Notebook: an antibody Fv against a phage tail assembly chaperone

The target is the phage tail assembly chaperone protein, TAC, from the Terrabacteria group; the sequence shown may be one domain of it. The binder is an antibody Fv, a heavy-chain and a light-chain variable domain. The structures are computer models, and every effect on binding reported here is likewise a calculation, not a laboratory result. Residues are numbered sequentially along each chain, not by an antibody numbering scheme.

Target: MINDIRPKTITINLDRERHLKFDLNAFAELEEIYGDFETAMNEMTKGSIKAVRAILWAGLVHEDDSLTIKQVGSMTDMSNISYVVETISKAISEAMPKVDEKNA

Starting design: VH: EVKLEESGGGLVQPGGSMKLSCAASGFDFEGFGYDWVRQSPEKGLEWVAEIKPEFLGYATNYAESVKGRFTISRDDSRSVVYLQMNNLKPEDTGIYYCTGFMLLYWGQGTTLTVSS VL: DIVLTQSPASLAVSLGQRATISCRASESLNKYDEDGLNWFQQKAGQPPKFLIYAASYRMSGVPARFSGSGSGTDFSLIIHPVEEDDTAVYFCQQSVDDPMTFGGGTKLEIK

Predicted complex (target, then binder):
């Protein structure tokens, strides 16, 4: 295999222990809402709570396809939002090709 | 406990340079973007610069008033954000805040005074 | 740049009464069916503190007497009942379109 970086799951503790995975279905779901995955990520970094919920949902649906964005939203609040975004960021980093460090 | 702590402010003459630092602790530094926001009596709160996390290519953005003079950077291994400020002008005077994670966390600010 | 215009610039309110602070945006802040208007409180000598996100949602630990309303271009921060601890400057802020911008601030004093 040239590059075996298929995403492993990242554990996130919400209503219970769950596992984030950003696969092709997750990307497709977010593309429908935001036009592309990078746009969804940018909206999250700008503080869009809808983007955080949608991204979190897209990363959980592989394990529980009965989840809705509204249900996922009820598992998050401002007391855990930094933990949620931090964990999403880790899961995205595992799922995406490494970006060369050019602007750090 | 999440903490952002700015340093490096002071008095500088017009045309001079200054470098600000922002040390972060209590959270996973690498996963977030960071901003510098300044405050003055004349202009209130004014966004200055942004640096995105690695998964967004460390992209940087600048306010038009500082473009070409200021450079934001980050060192993820040290959990520090920097603002290099060149060709300083009196209108750059203010309190400079380091802020992170969707503006949730703010440092106490460091004061820059640009005066003859 | 999106301009945020706050009114009034300052406001004095009796203890226990209602304070209403207005923020008007030069362009709609509705993006992806979300109004991206935030409210911050700044007490003397402190950095801004996040109060309200997405027009109407309180940050964790913010008392229920703070509420946000509005959509599109017209937004309000309502403090009811006003308490002594609410003496501060209040700012609206948007990150919907680059660059992020802040309102000019509204100073609230308790009579």

The starting design sits on a mostly helical face of the target, with the target's G47–S48 loop near the middle. On the heavy-chain side, D28 and G31 in CDR-H1 hydrogen-bond through their backbones to target E86 and S89, although the acidic side chain of D28 also lies near the like-charged E86. F32 rests on E86. In CDR-H2, K52 hydrogen-bonds to target N42 and T45, F55 covers M41, S89 and I92, and L56 covers E38, M41 and N42. In CDR-H3, F101 meets S82 and V85, M102 meets T45 and G47, and Y105 hydrogen-bonds to S82.

The light-chain side is more charged. K31 pairs with target E43, D98 pairs with K46, and E34 hydrogen-bonds to S48 and to the backbones of I49 and K50. Y32 lies against Y34 and E43, while Y53, M59 and S60 gather around M78. This design is the first incumbent.

1. The first candidate carries the light-chain swap E34→W, in CDR-L1. In the incumbent, E34 hydrogen-bonds to target S48 and to the backbones of I49 and K50, and its side chain also lies against S48 and K50. In terms of binding, E34→W is predicted to be a large step backward from the incumbent, which stays as it is. In the model, W34 rests on G47, S48 and K50, but all the hydrogen bonds of E34 are gone. Heavy-chain L56 also loses its contact with N42. The likely reason is that tryptophan's bulk cannot replace an acidic, hydrogen-bonding side chain beside K50.

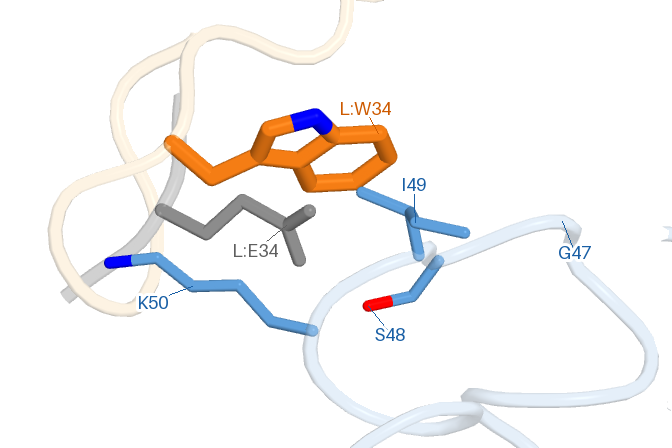
Close-up of light-chain E34→W, with the old side chain in gray, the new one in orange, and target residues G47, S48, I49 and K50 in blue. Throughout, dashed lines are the polar contacts of just the one model drawn; the text counts only contacts that most of the models share.

2. The next candidate carries the heavy-chain swap F32→K, in CDR-H1. F32 lies against target E86. Should the binder carry F32→K, its affinity for the target is predicted to hold steady, so the incumbent is unchanged. K32 still touches E86 and now forms a salt bridge with it, while heavy-chain E54 picks up a contact with V99. An opposite charge suits E86, but the gain may be offset by the loss of the aromatic ring.

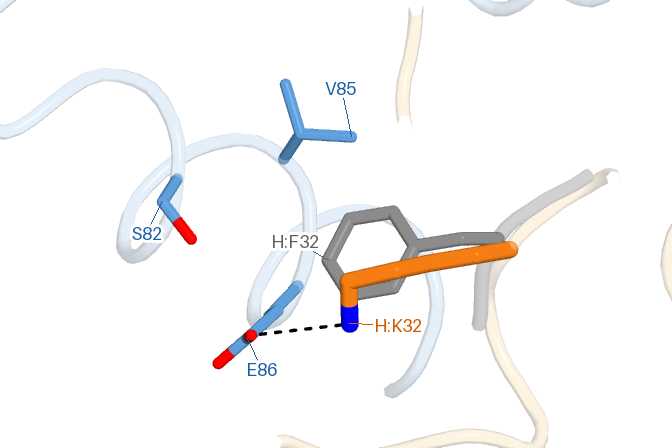
Close-up of heavy-chain F32→K, with target residues S82, V85 and E86.

3. This candidate carries the heavy-chain swap L104→Y, in CDR-H3. L104 has no steady contact with the target. The L104→Y substitution is predicted to reduce affinity for the target, and the incumbent stays. Y104 does reach the target, resting on I81. Elsewhere, however, heavy-chain D28 loses its backbone hydrogen bond to E86, and L56 loses N42. The larger side chain may disturb neighboring contacts that are worth more than the one it adds.

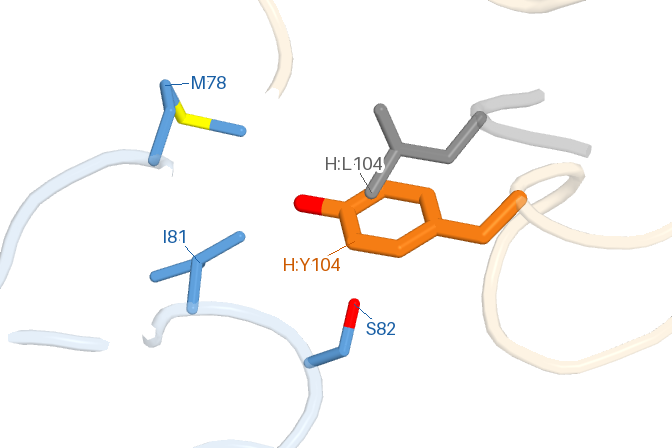
Close-up of heavy-chain L104→Y, with target residues M78, I81 and S82.

4. This candidate carries the light-chain swap R58→I, in CDR-L2. R58 only brushes target M78. With R58→I, the binder likely ranks alongside the incumbent, by prediction, and the incumbent is kept. I58 has no steady contact with the target. The simplest inference is that a side chain contributing so little can be exchanged, even from charged to greasy, without much effect.

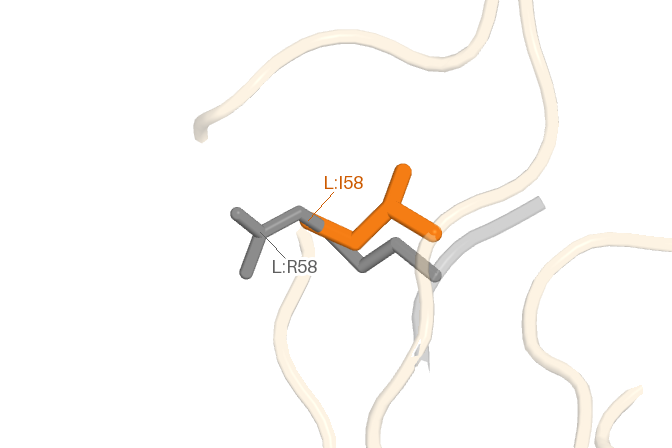
Close-up of light-chain R58→I, with no target residue close enough to be drawn.

5. This candidate carries the heavy-chain swap Y105→I, near the end of CDR-H3. Y105 hydrogen-bonds to target S82. In terms of binding, Y105→I is predicted to be a step backward from the incumbent, which remains in place. I105 has no steady contact with the target. Isoleucine's side chain cannot hydrogen-bond, so the loss of the link to S82 probably accounts for at least part of the drop.

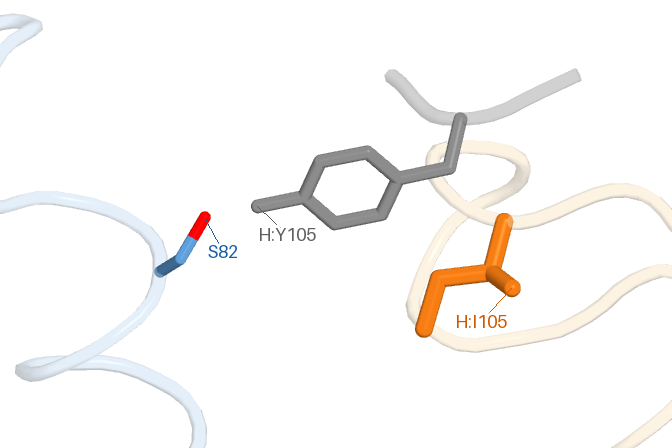
Close-up of heavy-chain Y105→I, with target residue S82.

6. This candidate carries the heavy-chain swap F27→M, at the start of CDR-H1. F27 grazes target E86 and does little else at the interface. Should the binder carry F27→M, its affinity for the target is expected to hold steady, and the incumbent is unchanged. M27 makes no steady contact with the target. One greasy side chain replaces another at the edge of the interface, where there is little contact to lose.

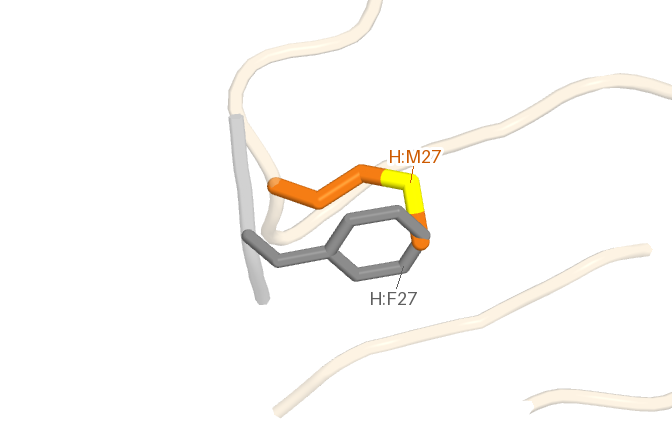
Close-up of heavy-chain F27→M, with no target residue close enough to be drawn.

7. This candidate carries the heavy-chain swap M102→S, in CDR-H3. M102 lies against target T45 and G47, beside the loop. The M102→S substitution is predicted to enhance affinity for the target, so the design carrying S102 becomes the incumbent. The side chain of S102 hydrogen-bonds to the backbone of K46 and also touches that residue. In CDR-H2, heavy-chain P53 and F55 both gain contact with T45. A small polar side chain probably suits this stretch of exposed backbone better than a long greasy one.

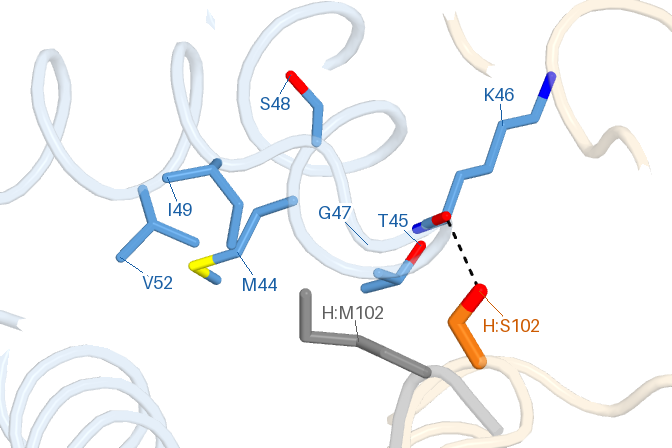
Close-up of heavy-chain M102→S, with target residues M44, T45, K46, G47, S48, I49 and V52.

8. Working from the S102 design, this candidate carries the light-chain swap S60→W, in CDR-L2. S60 lies against target M78. With S60→W, the binder likely ranks below the incumbent, by prediction, and the incumbent is kept. W60 still touches M78 and adds S79, and no contact is recorded as lost. The contacts therefore do not explain the decline; a cost in fitting so large a side chain is possible, but the model does not show it directly.

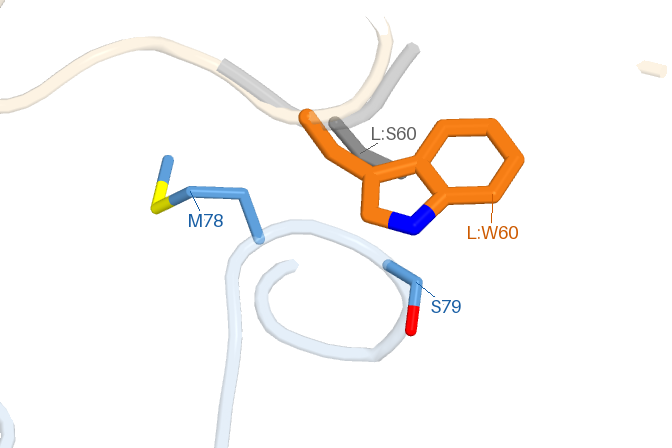
Close-up of light-chain S60→W, with target residues M78 and S79.

9. This candidate carries the heavy-chain swap G31→A, in CDR-H1. G31 has no side chain, and its contribution is a backbone hydrogen bond to target S89. In terms of binding, G31→A is predicted to be an improvement over the incumbent, so the design with both A31 and S102 takes its place. A31 keeps the backbone hydrogen bond to S89 and adds a contact with E86. The likely benefit is a little extra surface, small enough to leave the existing bond intact.

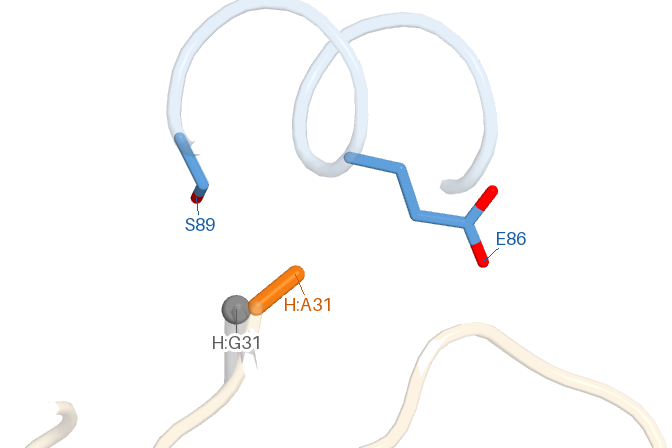
Close-up of heavy-chain G31→A, with target residues E86 and S89.

10. The same position is changed again, with the heavy-chain swap A31→N. In the incumbent, A31 touches target E86 and hydrogen-bonds to S89 through its backbone. Should the binder carry A31→N, its affinity for the target is predicted to fall sharply, and A31 is retained. N31 lies against S89 and K90, but its hydrogen bond to S89 and its contact with E86 are gone. Heavy-chain D28 loses both its backbone hydrogen bond to E86 and its packing there, and F32 loses S82. Some contacts appear elsewhere: heavy-chain S102 bonds to the backbone of T45, and light-chain E34 and Y57 touch I49. Asparagine is larger than alanine, and its size probably upsets this closely fitted part of CDR-H1.

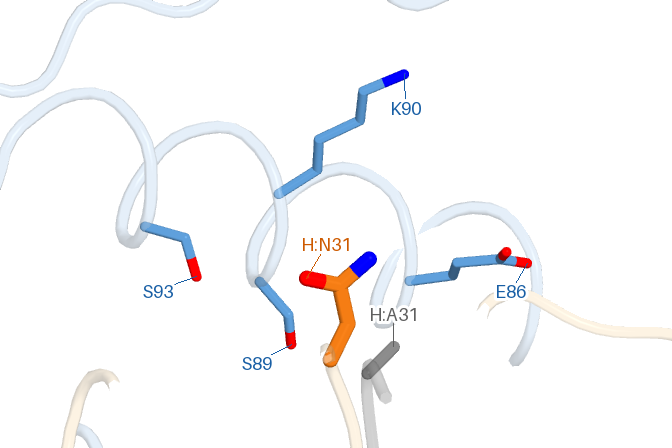
Close-up of heavy-chain A31→N, with target residues E86, S89, K90 and S93.

11. This candidate carries the light-chain swap S95→E, in CDR-L3. S95 makes only a marginal contact with target K46. The S95→E substitution is predicted to reduce affinity for the target greatly, and the incumbent stays. E95 rests on G47 and shows no salt bridge with K46, despite the opposite charges. Across the interface, heavy-chain F55 loses M44 and T45, and F101 loses I81. These losses fit a poorer interface, but the contacts do not show why a change in the light chain causes them.

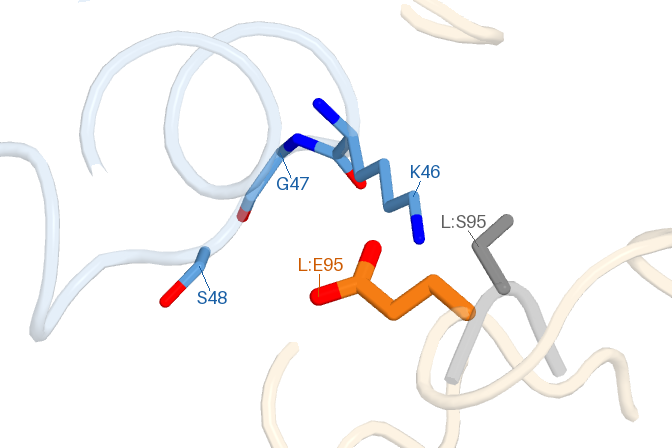
Close-up of light-chain S95→E, with target residues K46, G47 and S48.

12. This candidate carries the heavy-chain swap P53→L, in CDR-H2. P53 lies against target T45. With P53→L, the binder likely ranks below the incumbent, by prediction, so P53 is kept. L53 only skims T45 and S89. Nearby, heavy-chain K52 loses its hydrogen bond to T45, and F55 loses M44 and T45. Heavy-chain D28 gains a salt bridge with K90, but it also sits close to the like-charged E86. The greasy bulk of leucine does not replace proline's contact here, and the losses around T45 probably outweigh the new charge pair.

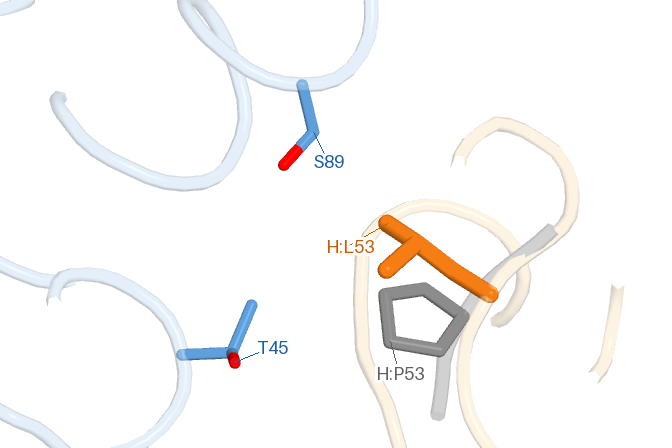
Close-up of heavy-chain P53→L, with target residues T45 and S89.

13. This candidate carries the heavy-chain swap D28→R, in CDR-H1. D28 hydrogen-bonds to target E86 through its backbone and also touches that residue. In terms of binding, D28→R is predicted to be neither a gain nor a loss relative to the incumbent, which remains unchanged. R28 keeps the backbone hydrogen bond and the contact with E86, reaches K90, and adds a hydrogen bond to S89. Heavy-chain E54 also gains V99, but A31 loses its backbone hydrogen bond to S89. Arginine's positive charge suits E86 but not K90, which may help explain the even result.

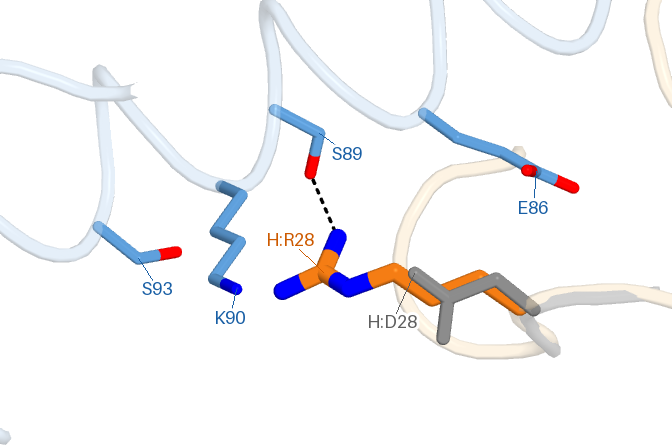
Close-up of heavy-chain D28→R, with target residues E86, S89, K90 and S93.

14. This candidate carries the light-chain swap Y32→F, in CDR-L1. Y32 lies against target Y34 and E43. Should the binder carry Y32→F, its affinity for the target is predicted to hold steady, and the incumbent is kept. F32 retains both contacts and adds T39. The swap removes only a hydroxyl group, which has no recorded hydrogen bond to the target, so the aromatic ring is probably what matters more.

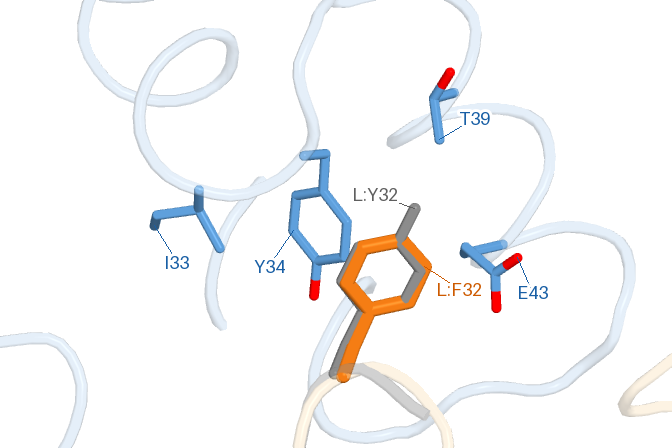
Close-up of light-chain Y32→F, with target residues I33, Y34, T39 and E43.

15. This candidate carries the heavy-chain swap F101→P, in CDR-H3. In the incumbent, F101 lies against target I81 and V85. The F101→P substitution is predicted to reduce affinity for the target greatly, and F101 stays. The model does not settle on a reliable placement for this variant, so its new contacts cannot be read. Proline lacks the broad aromatic ring that covers I81 and V85, and that loss is a plausible cause.

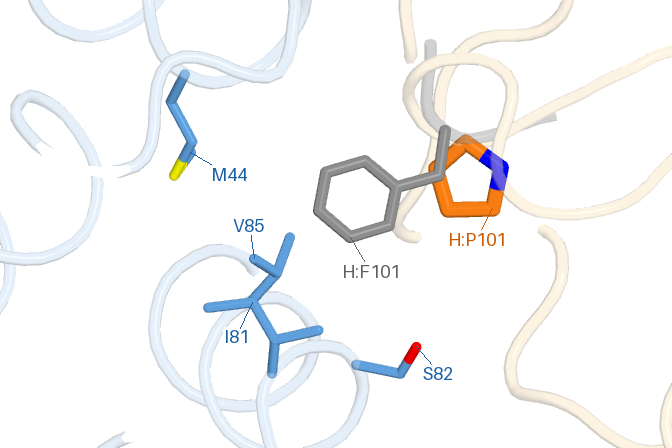
Close-up of heavy-chain F101→P, with the variant laid onto the earlier design's pose and target residues M44, I81, S82 and V85 drawn.

The best design overall is the incumbent carrying heavy-chain M102→S + G31→A. It is predicted to bind far better than the starting design, and its modelled interface is confident, though whether it binds in reality remains unknown.

Final design: VH: EVKLEESGGGLVQPGGSMKLSCAASGFDFEAFGYDWVRQSPEKGLEWVAEIKPEFLGYATNYAESVKGRFTISRDDSRSVVYLQMNNLKPEDTGIYYCTGFSLLYWGQGTTLTVSS VL: DIVLTQSPASLAVSLGQRATISCRASESLNKYDEDGLNWFQQKAGQPPKFLIYAASYRMSGVPARFSGSGSGTDFSLIIHPVEEDDTAVYFCQQSVDDPMTFGGGTKLEIK

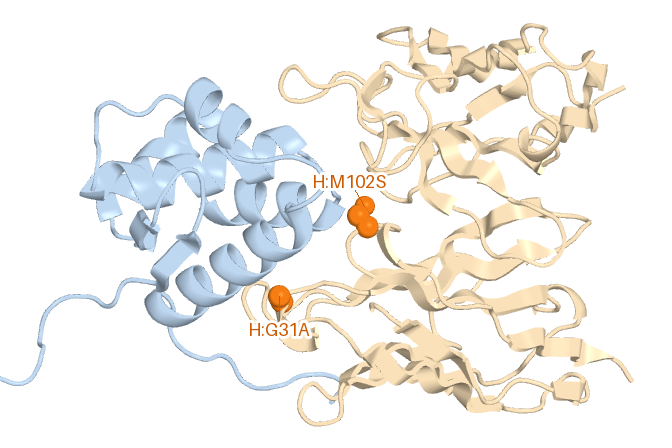
The whole final complex, with the target in pale blue, the binder in pale orange, and the side chains that differ from the start shown as orange spheres.

What this target wants from a binder, as far as these predictions go, is a close fit around its central loop, with greasy contacts on one side and well-placed charges on the other. In heavy-chain CDR-H3, the predictions favor a small polar residue at 102, where serine reaches the backbone of K46. They also favor keeping the aromatic F101 over I81 and V85, and Y105 for its hydrogen bond to S82. Position 104 is better left as leucine than enlarged to tyrosine.

In heavy-chain CDR-H1, position 31 favors alanine: glycine does less, and asparagine is predicted to be much worse. Positions 27, 28 and 32 tolerate the swaps tried, so a new salt bridge or hydrogen bond there is no guarantee of a gain. In CDR-H2, P53 is favored over leucine, next to K52 and F55, which both meet T45.

On the light chain, E34 is the clearest position to keep, since its acidic side chain bonds around S48, I49 and K50. Position 32 appears to need an aromatic ring but not a hydroxyl, and position 58 is permissive, at least toward isoleucine. K31 and D98 form salt bridges with E43 and K46, though neither was varied. The predictions advise against tryptophan at 60 and glutamate at 95, even though each finds something to touch. The broader lesson is that an added contact counts for little if it disturbs the contacts already in place.